# Designing a nanobody against BUD32

The target is the EKC/KEOPS complex subunit BUD32 from Hypocreales, possibly one domain of it: MADNSVEYPNVEYPGGFGIHDVIGYGNSSLLVLDSRTLETVTAIKKPLDANGALHVDRERQIYERFARQGGHGGLLKYYGTVENGIRLEYAARHDLDTPDVIEQPLHVRRRWIMQIAVALCFIHGAGVIHGDLRRANILVDDKLHAKVADFAGSSLDLSPLLIESPAFNPYYTPLSTKGDIYAFDQI

The starting nanobody, numbered sequentially along its chain, is: QVQLVESGGGLVQPGGSLRLSCVDSRSISNDFVHNWYRQAPGKERELVAALLRGGYALYADSVKGRFTISRDNAKNTVYLQMRDLKPEDTAVYYCNLPREPGSRDGPWGQGTQVTVSS

Folding the sequences together gives this model.
């Protein structure tokens, strides 16, 4: 009797990597850990399809804009393009929804709020609107510093967002930095 | 509580085939990552295949080309088709359906034994 199951296309890893290097999956992108080619551990964000390529390219343009604006400690370091994507700093403690991170003392969590606010000022000053600012997109490094991440859906110079987020604009107002400020208040 | 039930394991000779099933007590959709892990005696659980939320499959190098993950939403079932089985594939196989990509959280099944022996 015929089988109604659906098979799916395979993903090819960046050269020299395998399934055990995968540290994240998005809807259109793959995140792999690289401890081999640089002095420090980094992450490679690789597109999975044409839509992912659009998102990774948007994120690349944004990180290049940040670099031209002098960079900021509240953002992941950007190490440039690689054959299969972009290379970013690896935040060892993951995101603000991670249990280890949630349990940190109040004074640490208050510092994170200030770090996020300062980073957001830099982001907006660089002509970027995040568009999906939420706890899952705030990463924490091994020194317990907060970093705003995931610009794949973001606006650069008021271009349309590539993502819909209820946290950003629940009232469907025109695109502006106010949506990020509303989302920040919910964190 | 959500229950996952693996089945389809058994004893098979090298070069043989088995099809594992993972049945979910709730509706399965493309909103979940579907992982297959295996655990050989005395070893840690290792990820062998995953179905990503966007409709892409990942495979460990050791099983790539031999194992195929698939899904039948009408039956709430994810399959692992295993071909050209080798003694090193002997393990308890588990399915895992986390909501978040890359997560080991979420419901786990009880496992199904696959034994490849001549």
């Amino acid at each position: 009797m015929a089988d109604n199951s659906v098979e799916y296309p395979n993903v090819e890893y960046p050269g020299g990597f395998g399934i055990h290097d995968v540290i994240g999956y998005g809807n259109s992108s793959l995140l792999v850990l690289d401890s081999r080619t640089l002095e420090t551990v980094t992450a490679i964000k690789k597109p999975l399809d044409a839509n992912g390529a659009l998102h990774v390219d948007r994120e690349r343009q944004i990180y290049e804009r940040f670099a031209r604006q002098g960079g900021h400690g509240g953002l992941l370091k950007y190490y440039g393009t690689v054959e299969n994507g972009i290379r970013l700093e690896y935040a060892a403690r993951h995101d603000l929804d991670t249990p280890d991170v949630i349990e940190q003392p109040l004074h640490v969590r208050r510092r994170w709020i200030m770090q996020i606010a300062v980073a957001l000022c830099f982001i907006h000053g660089a002509g970027v609107i995040h568009g999906d600012l939420r706890r899952a997109n705030i990463l924490v490094d091994d020194k317990l510093h907060a970093k705003v991440a995931d610009f794949a859906g973001s606006s650069l110079d008021l271009s349309p967002l590539l993502i819909e987020s209820p946290a950003f604009n629940p009232y469907y107002t025109p695109l502006s930095t106010k949506g990020d400020i509303y989302a920040f208040d919910q964190i | 509580q959500v229950q996952l039930v693996e089945s389809g394991g058994g004893l098979v000779q090298p070069g043989g085939s088995l099809r594992l099933s993972c049945v979910d007590s709730r509706s399965i959709s493309n909103d979940f990552v579907h992982n297959w892990y295996r655990q050989a005696p005395g070893k840690e659980r290792e990820l062998v295949a995953a179905l990503l939320r966007g409709g892409y499959a990942l495979y460990a190098d050791s099983v790539k080309g031999r194992f195929t993950i698939s899904r039948d939403n009408a039956k709430n079932t994810v399959y692992l088709q295993m071909r050209d089985l080798k003694p090193e594939d002997t393990a308890v196989y588990y399915c895992n359906l986390p909501r978040e990509p890359g997560s080991r959280d979420g419901p786990w099944g009880q496992g199904t034994q696959v034994t490849v022996s001549s």

All structures and changes in binding described here are computed predictions, not laboratory measurements.

## CDR2 and the target's N-terminal loop

What happens when the nanobody's alanine 57 is changed to isoleucine?

Ala57 makes backbone-to-backbone hydrogen bonds with the target's Pro9 and Val11. The mutation is predicted to weaken binding relative to the reference, the best design so far, which for now is the starting nanobody. The mutant has no reliable modelled position on the target. Isoleucine branches right beside the backbone and may crowd the close pairing of the two chains.

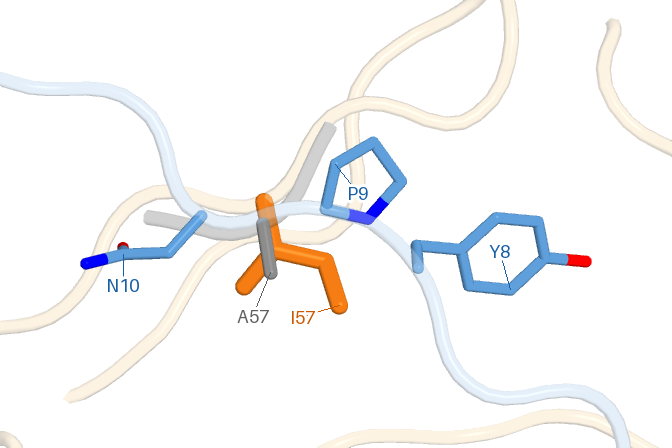
Alanine 57 to isoleucine, with the old side chain in gray, the new one in orange and the target's Tyr8, Pro9 and Asn10 in blue. In every panel, a dashed line is a polar contact in that particular model; the text goes by what most predictions agree on, which may be fewer bonds.

What about tyrosine 56 to aspartate?

Tyr56 lies against the target's Pro9, Val11, Leu48 and Asp49, and hydrogen-bonds to Asp49. Binding is predicted to weaken sharply, so tyrosine stays. No dependable arrangement of the complex emerges. Aspartate probably fails to cover the nonpolar residues as the ring does, and it brings a negative charge toward the target's Asp49.

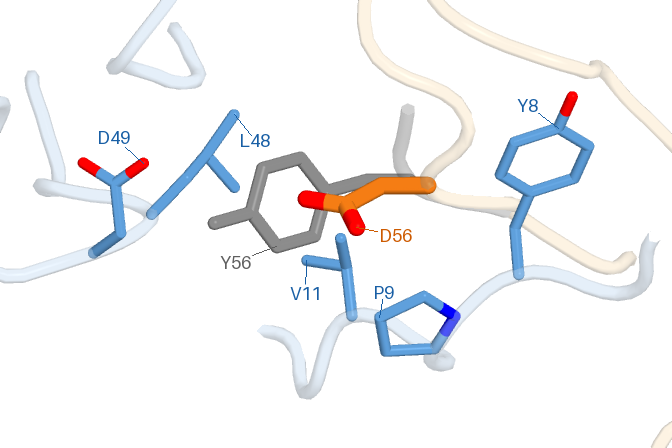
Tyrosine 56 to aspartate, overlaid on the reference's pose, with the target's Tyr8, Pro9, Val11, Leu48 and Asp49.

## Around the target's Tyr25

How does the nanobody respond to changing proline 101 to methionine?

Pro101, in CDR3, rests against the target's Tyr25. Predicted binding is essentially unchanged, and the mutation is not kept. Met101 touches the same ring and finds no other partner, so its extra length appears to add little.

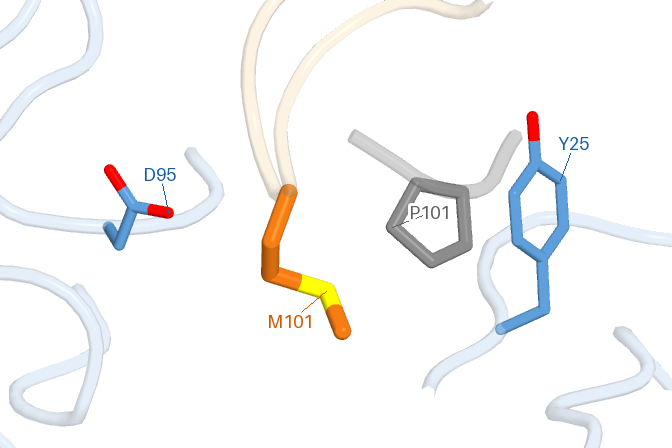
Proline 101 to methionine near the target's Tyr25 and Asp95, with the reference overlaid on the mutant's pose.

What does leucine 52 to methionine do?

Leu52, in CDR2, also leans on the target's Tyr25. This mutant is predicted to bind about as well as the reference, which remains in place. Met52 keeps that contact and reaches the target's Leu30 and Leu48 as well. A flexible hydrophobic chain seems acceptable here, although touching more residues brings no clear gain.

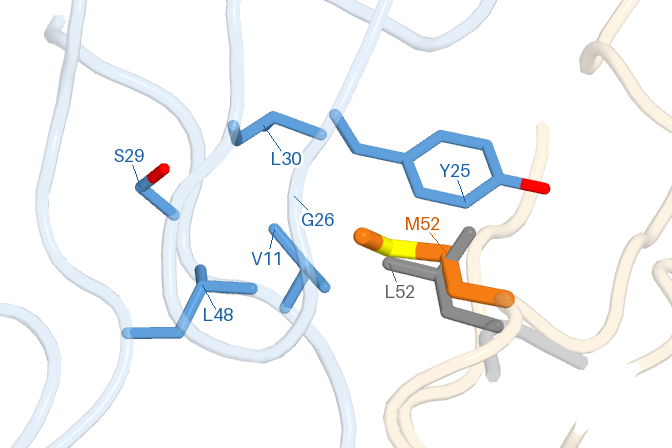
Leucine 52 to methionine, with target residues including Tyr25, Leu30 and Leu48.

And leucine 52 to asparagine?

The mutation replaces the same nonpolar contact with the target's Tyr25. It is predicted to weaken binding and is dropped. Where the mutant would sit on the target is uncertain. Asparagine is close to leucine in size, so the likely problem is a polar amide in hydrophobic surroundings that suit both leucine and methionine.

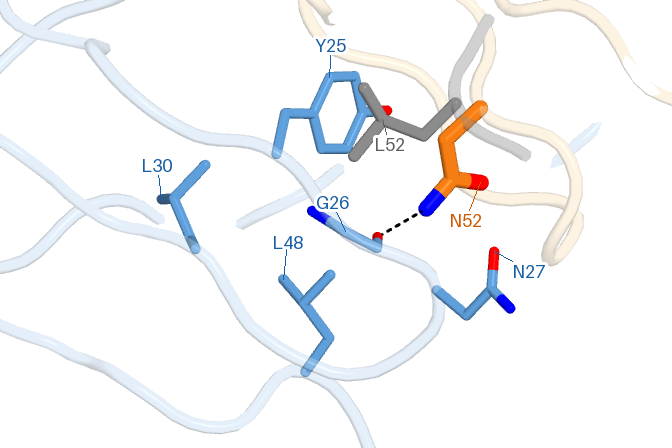
Leucine 52 to asparagine beside the target's Tyr25, Gly26, Asn27, Leu30 and Leu48.

What follows from changing proline 101 to valine?

Pro101 again starts with the target's Tyr25 as its one partner. Valine is predicted to strengthen binding, and this mutant becomes the reference. Val101 meets the same tyrosine, so the contacts alone do not explain the gain. A compact, branched side chain may fit the ring better than proline or the longer methionine.

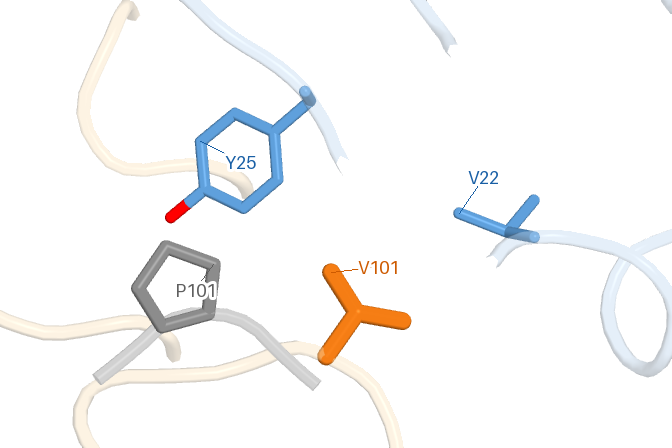
Proline 101 to valine near the target's Val22 and Tyr25, with the previous reference overlaid on the mutant's pose.

## Along CDR2

How does tyrosine 56 to glutamate fare?

Tyr56 still spans the target's Pro9, Val11 and Leu48 while hydrogen-bonding to Asp49. A large loss of binding is predicted, and the reference stands. As with aspartate, the complex cannot be modelled with confidence. The longer reach does not help, which suggests that trading the ring for an acid near the target's Asp49 is the trouble in both mutants.

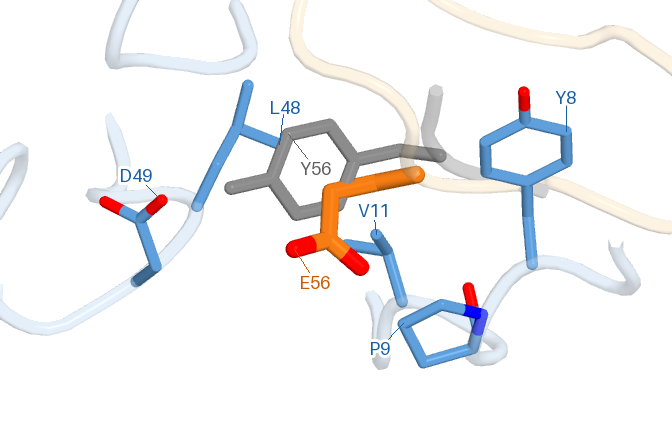
Tyrosine 56 to glutamate, shown with the target's Tyr8, Pro9, Val11, Leu48 and Asp49.

What is the effect of leucine 58 to alanine?

Leu58 nestles among the target's Val11, Tyr13, Ile19, Val22 and Leu30. The mutation is predicted to weaken binding greatly, so leucine is retained. Ala58 reaches only Val11 and Ile19, and the backbone hydrogen bond from the nanobody's Tyr59 to the target's Tyr13 disappears. A methyl group probably leaves this hydrophobic pocket underfilled and loosens the neighboring backbone.

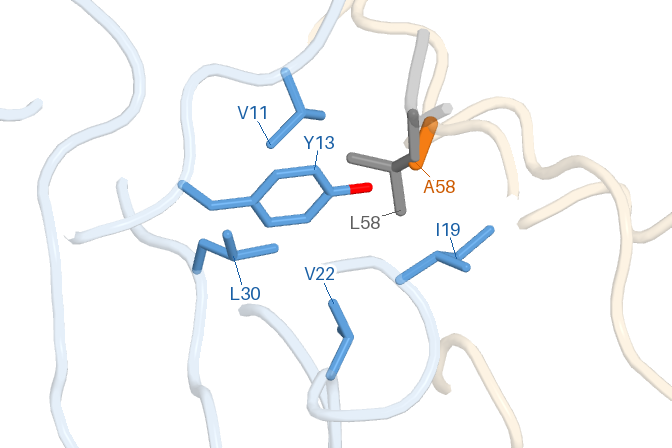
Leucine 58 to alanine among the target's Val11, Tyr13, Ile19, Val22 and Leu30.

What if the mutation is leucine 51 to tryptophan?

Leu51 sits against the target's Tyr8. Predicted binding is much weaker with tryptophan, and the mutant is set aside. It settles into no trustworthy binding geometry. The rigid double ring may be too bulky for the space beside that tyrosine, or it may distort CDR2 itself.

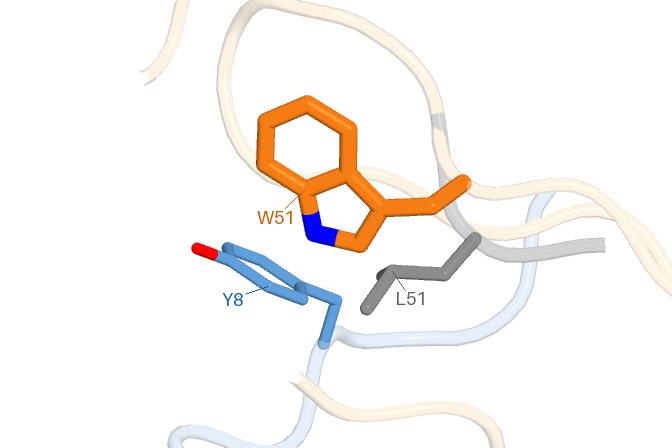
Leucine 51 to tryptophan next to the target's Tyr8.

What comes of glycine 54 to asparagine?

Gly54 has no consistent contact with the target. The mutation is predicted to strengthen binding and joins Val101 in a new reference. Asn54 lies against the target's Tyr25 and hydrogen-bonds to the backbone of Gly26, while the nanobody's Lys64 gains a hydrogen bond to the backbone of the target's Val11.

Some packing is lost: the nanobody's Val33 and Val101 leave the target's Tyr25, and Leu58 leaves the target's Leu30. The new contacts seem to outweigh this, plausibly because a small amide suits the exposed backbone of a loop.

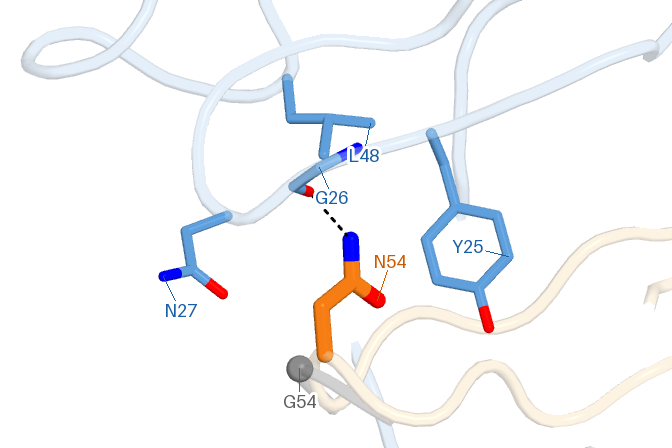
Glycine 54 to asparagine, with the target's Tyr25, Gly26, Asn27 and Leu48.

What happens when leucine 51 to arginine is combined with tyrosine 56 to valine?

Leu51 touches the target's Tyr8, while Tyr56 covers Pro9, Val11 and Leu48 and bonds to Asp49. Together the mutations are predicted to weaken binding severely, and neither is kept. Arg51 stays against Tyr8 and adds a hydrogen bond to it, but Val56 reaches only Val11.

Elsewhere, the nanobody's Asn54 trades its packing against the target's Tyr25 for a hydrogen bond to the backbone of Asn27. Its Lys64 bond is lost, and Leu58 and Val101 recover their earlier contacts. Removing the ring at 56 is a likely cause, given the other mutants there, but arginine's share cannot be separated.

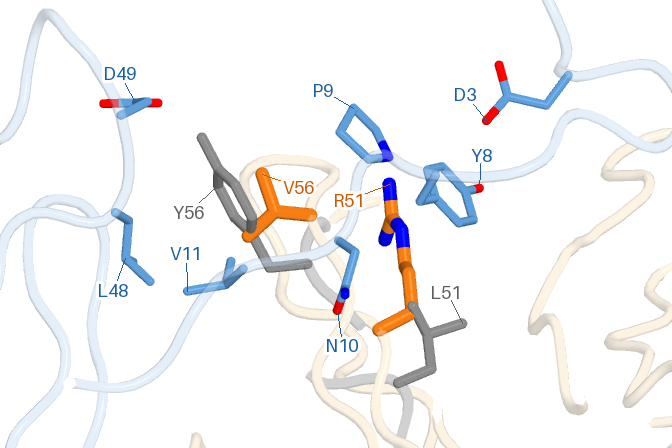
Leucine 51 to arginine and tyrosine 56 to valine, with target residues including Tyr8, Pro9, Val11, Leu48 and Asp49.

How does the pair arginine 53 to glycine and tyrosine 59 to glycine behave?

Arg53 lies against the target's Tyr25 and hydrogen-bonds to it through both backbone and side chain. Tyr59 touches the target's Asn10 and makes a backbone hydrogen bond to Tyr13. The double mutant is predicted to strengthen binding and takes over as the reference.

Both glycines keep the backbone bonds. The nanobody's Asn54 now touches the target's Asn27, Tyr56 bonds to the backbone of the target's Leu48, and framework Thr68 bonds to the target's Glu7, although the Lys64 bond is lost. Shedding two large side chains may let the loop settle better, but neither mutation can be credited alone.

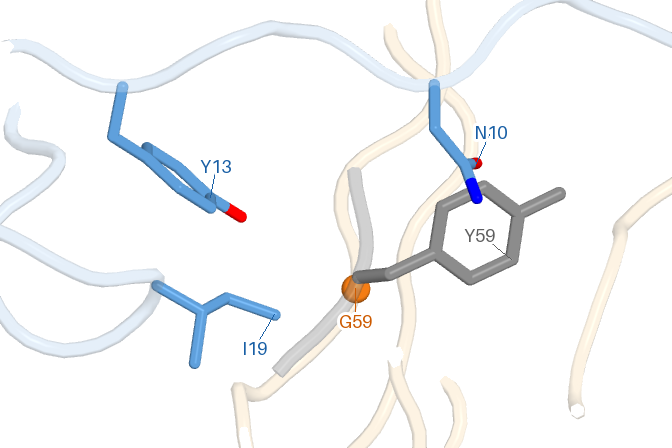
Tyrosine 59 to glycine near the target's Asn10, Tyr13 and Ile19.

What about alanine 57 to glutamate together with glycine 59 to serine?

Ala57 pairs with the backbone of the target's Pro9 and Val11 and now touches Asn10, while Gly59 bonds to Tyr13. Little change in binding is predicted, so the reference is unaltered. The backbone bonds at both positions survive. Glu57 loses the contact with Asn10, and Ser59 forms a hydrogen bond to it.

In the framework, Arg71 gains a hydrogen bond to the target's Tyr8, but Thr68 loses the target's Glu7 and Ile69 loses its backbone pairing with Tyr8. These changes may cancel. Glutamate's fit in this pair suggests that isoleucine's difficulty at 57 was shape more than size.

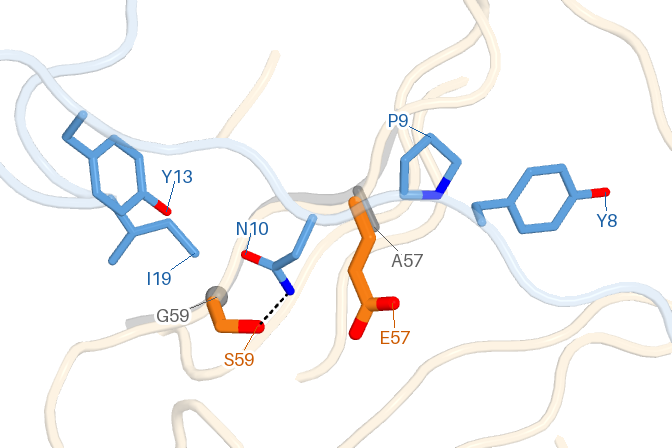
Alanine 57 to glutamate and glycine 59 to serine, with the target's Tyr8, Pro9, Asn10, Tyr13 and Ile19.

What results from glycine 55 to glutamate plus leucine 58 to asparagine?

Gly55 only grazes the target's Tyr8 and Pro9, whereas Leu58 fits among Val11, Tyr13, Ile19 and Val22. The pair is predicted to weaken binding drastically and is discarded. No convincing placement on the target remains. An amide in the hydrophobic pocket is a plausible cause, consistent with the alanine mutant at 58, though glutamate at 55 could also crowd or strain the loop.

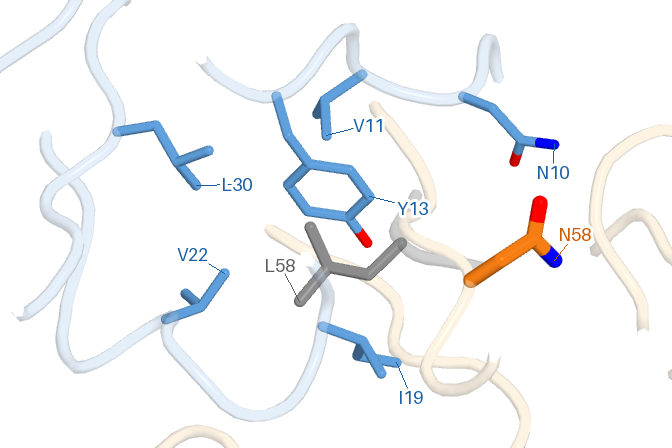
Leucine 58 to asparagine, overlaid on the reference's pose, with target residues including Val11, Tyr13, Ile19 and Val22.

## CDR3 and CDR2

What does proline 98 to glycine do?

Pro98, in CDR3, has no lasting contact with the target. Binding is predicted to stay about level, and proline remains. Gly98 makes no steady contact either, and the nanobody's Val101 slips off the target's Tyr25, which it touches again in the current reference. The loop may become more flexible, apparently at little cost.

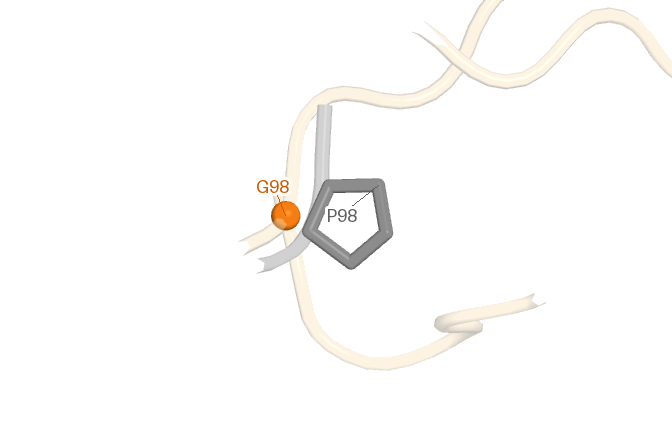
Proline 98 to glycine, with no target residue close enough to be drawn.

And glycine 53 to leucine with glycine 59 to proline?

Gly53 and Gly59 make backbone hydrogen bonds to the target's Tyr25 and Tyr13, respectively. This mutant is predicted neither to strengthen nor to weaken binding appreciably, and it is not adopted. Both bonds persist, with Leu53 also resting on Tyr25 and Pro59 on the target's Asn10 and Tyr13. Meanwhile the nanobody's Val101 loses the target's Val22 and Tyr25, which may offset the added packing.

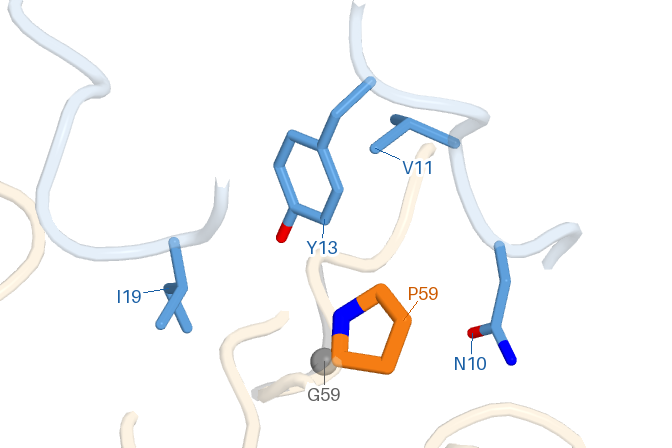
Glycine 59 to proline beside the target's Asn10, Val11, Tyr13 and Ile19.

## The whole interface

The best design carries arginine 53 to glycine, glycine 54 to asparagine, tyrosine 59 to glycine and proline 101 to valine. It is predicted to bind far more strongly than the starting nanobody, and its interface is modelled with confidence.

Its sequence is: QVQLVESGGGLVQPGGSLRLSCVDSRSISNDFVHNWYRQAPGKERELVAALLGNGYALGADSVKGRFTISRDNAKNTVYLQMRDLKPEDTAVYYCNLPREVGSRDGPWGQGTQVTVSS

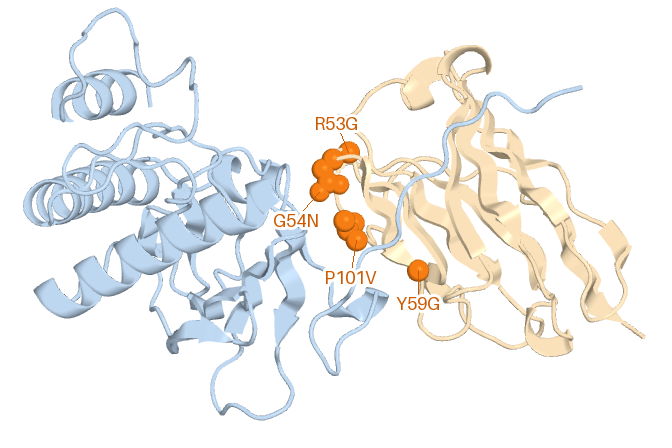
The final complex, with the target in pale blue, the nanobody in pale orange and the side chains that differ from the start as orange spheres.

What does this target want from a binder?

The predictions favor an interface centered on CDR2. Tyr56 supplies an aromatic ring for the target's Pro9, Val11 and Leu48, plus a hydrogen bond to Asp49. Leu58 fills the hydrophobic pocket formed by the target's Val11, Tyr13, Ile19 and Val22. Around the target's Tyr25, the favored residues are leucine or methionine at 52, valine at 101, and asparagine at 54, whose amide reaches the backbone of the target's Gly26.

Nanobody positions 53, 57 and 59 appear to contribute mainly backbone hydrogen bonds, and small residues suffice there. The framework extends the interface, although it was never mutated: Arg19 forms a salt bridge with the target's Asp3, and Ile69 and Arg71 pair with the backbone of the target's Tyr8 and Val6.

The predictions argue against acids at 56, alanine at 58, asparagine at 52, isoleucine at 57 and tryptophan in place of Leu51. Valine at 56 and asparagine at 58 are also suspect, though each appears only alongside another mutation.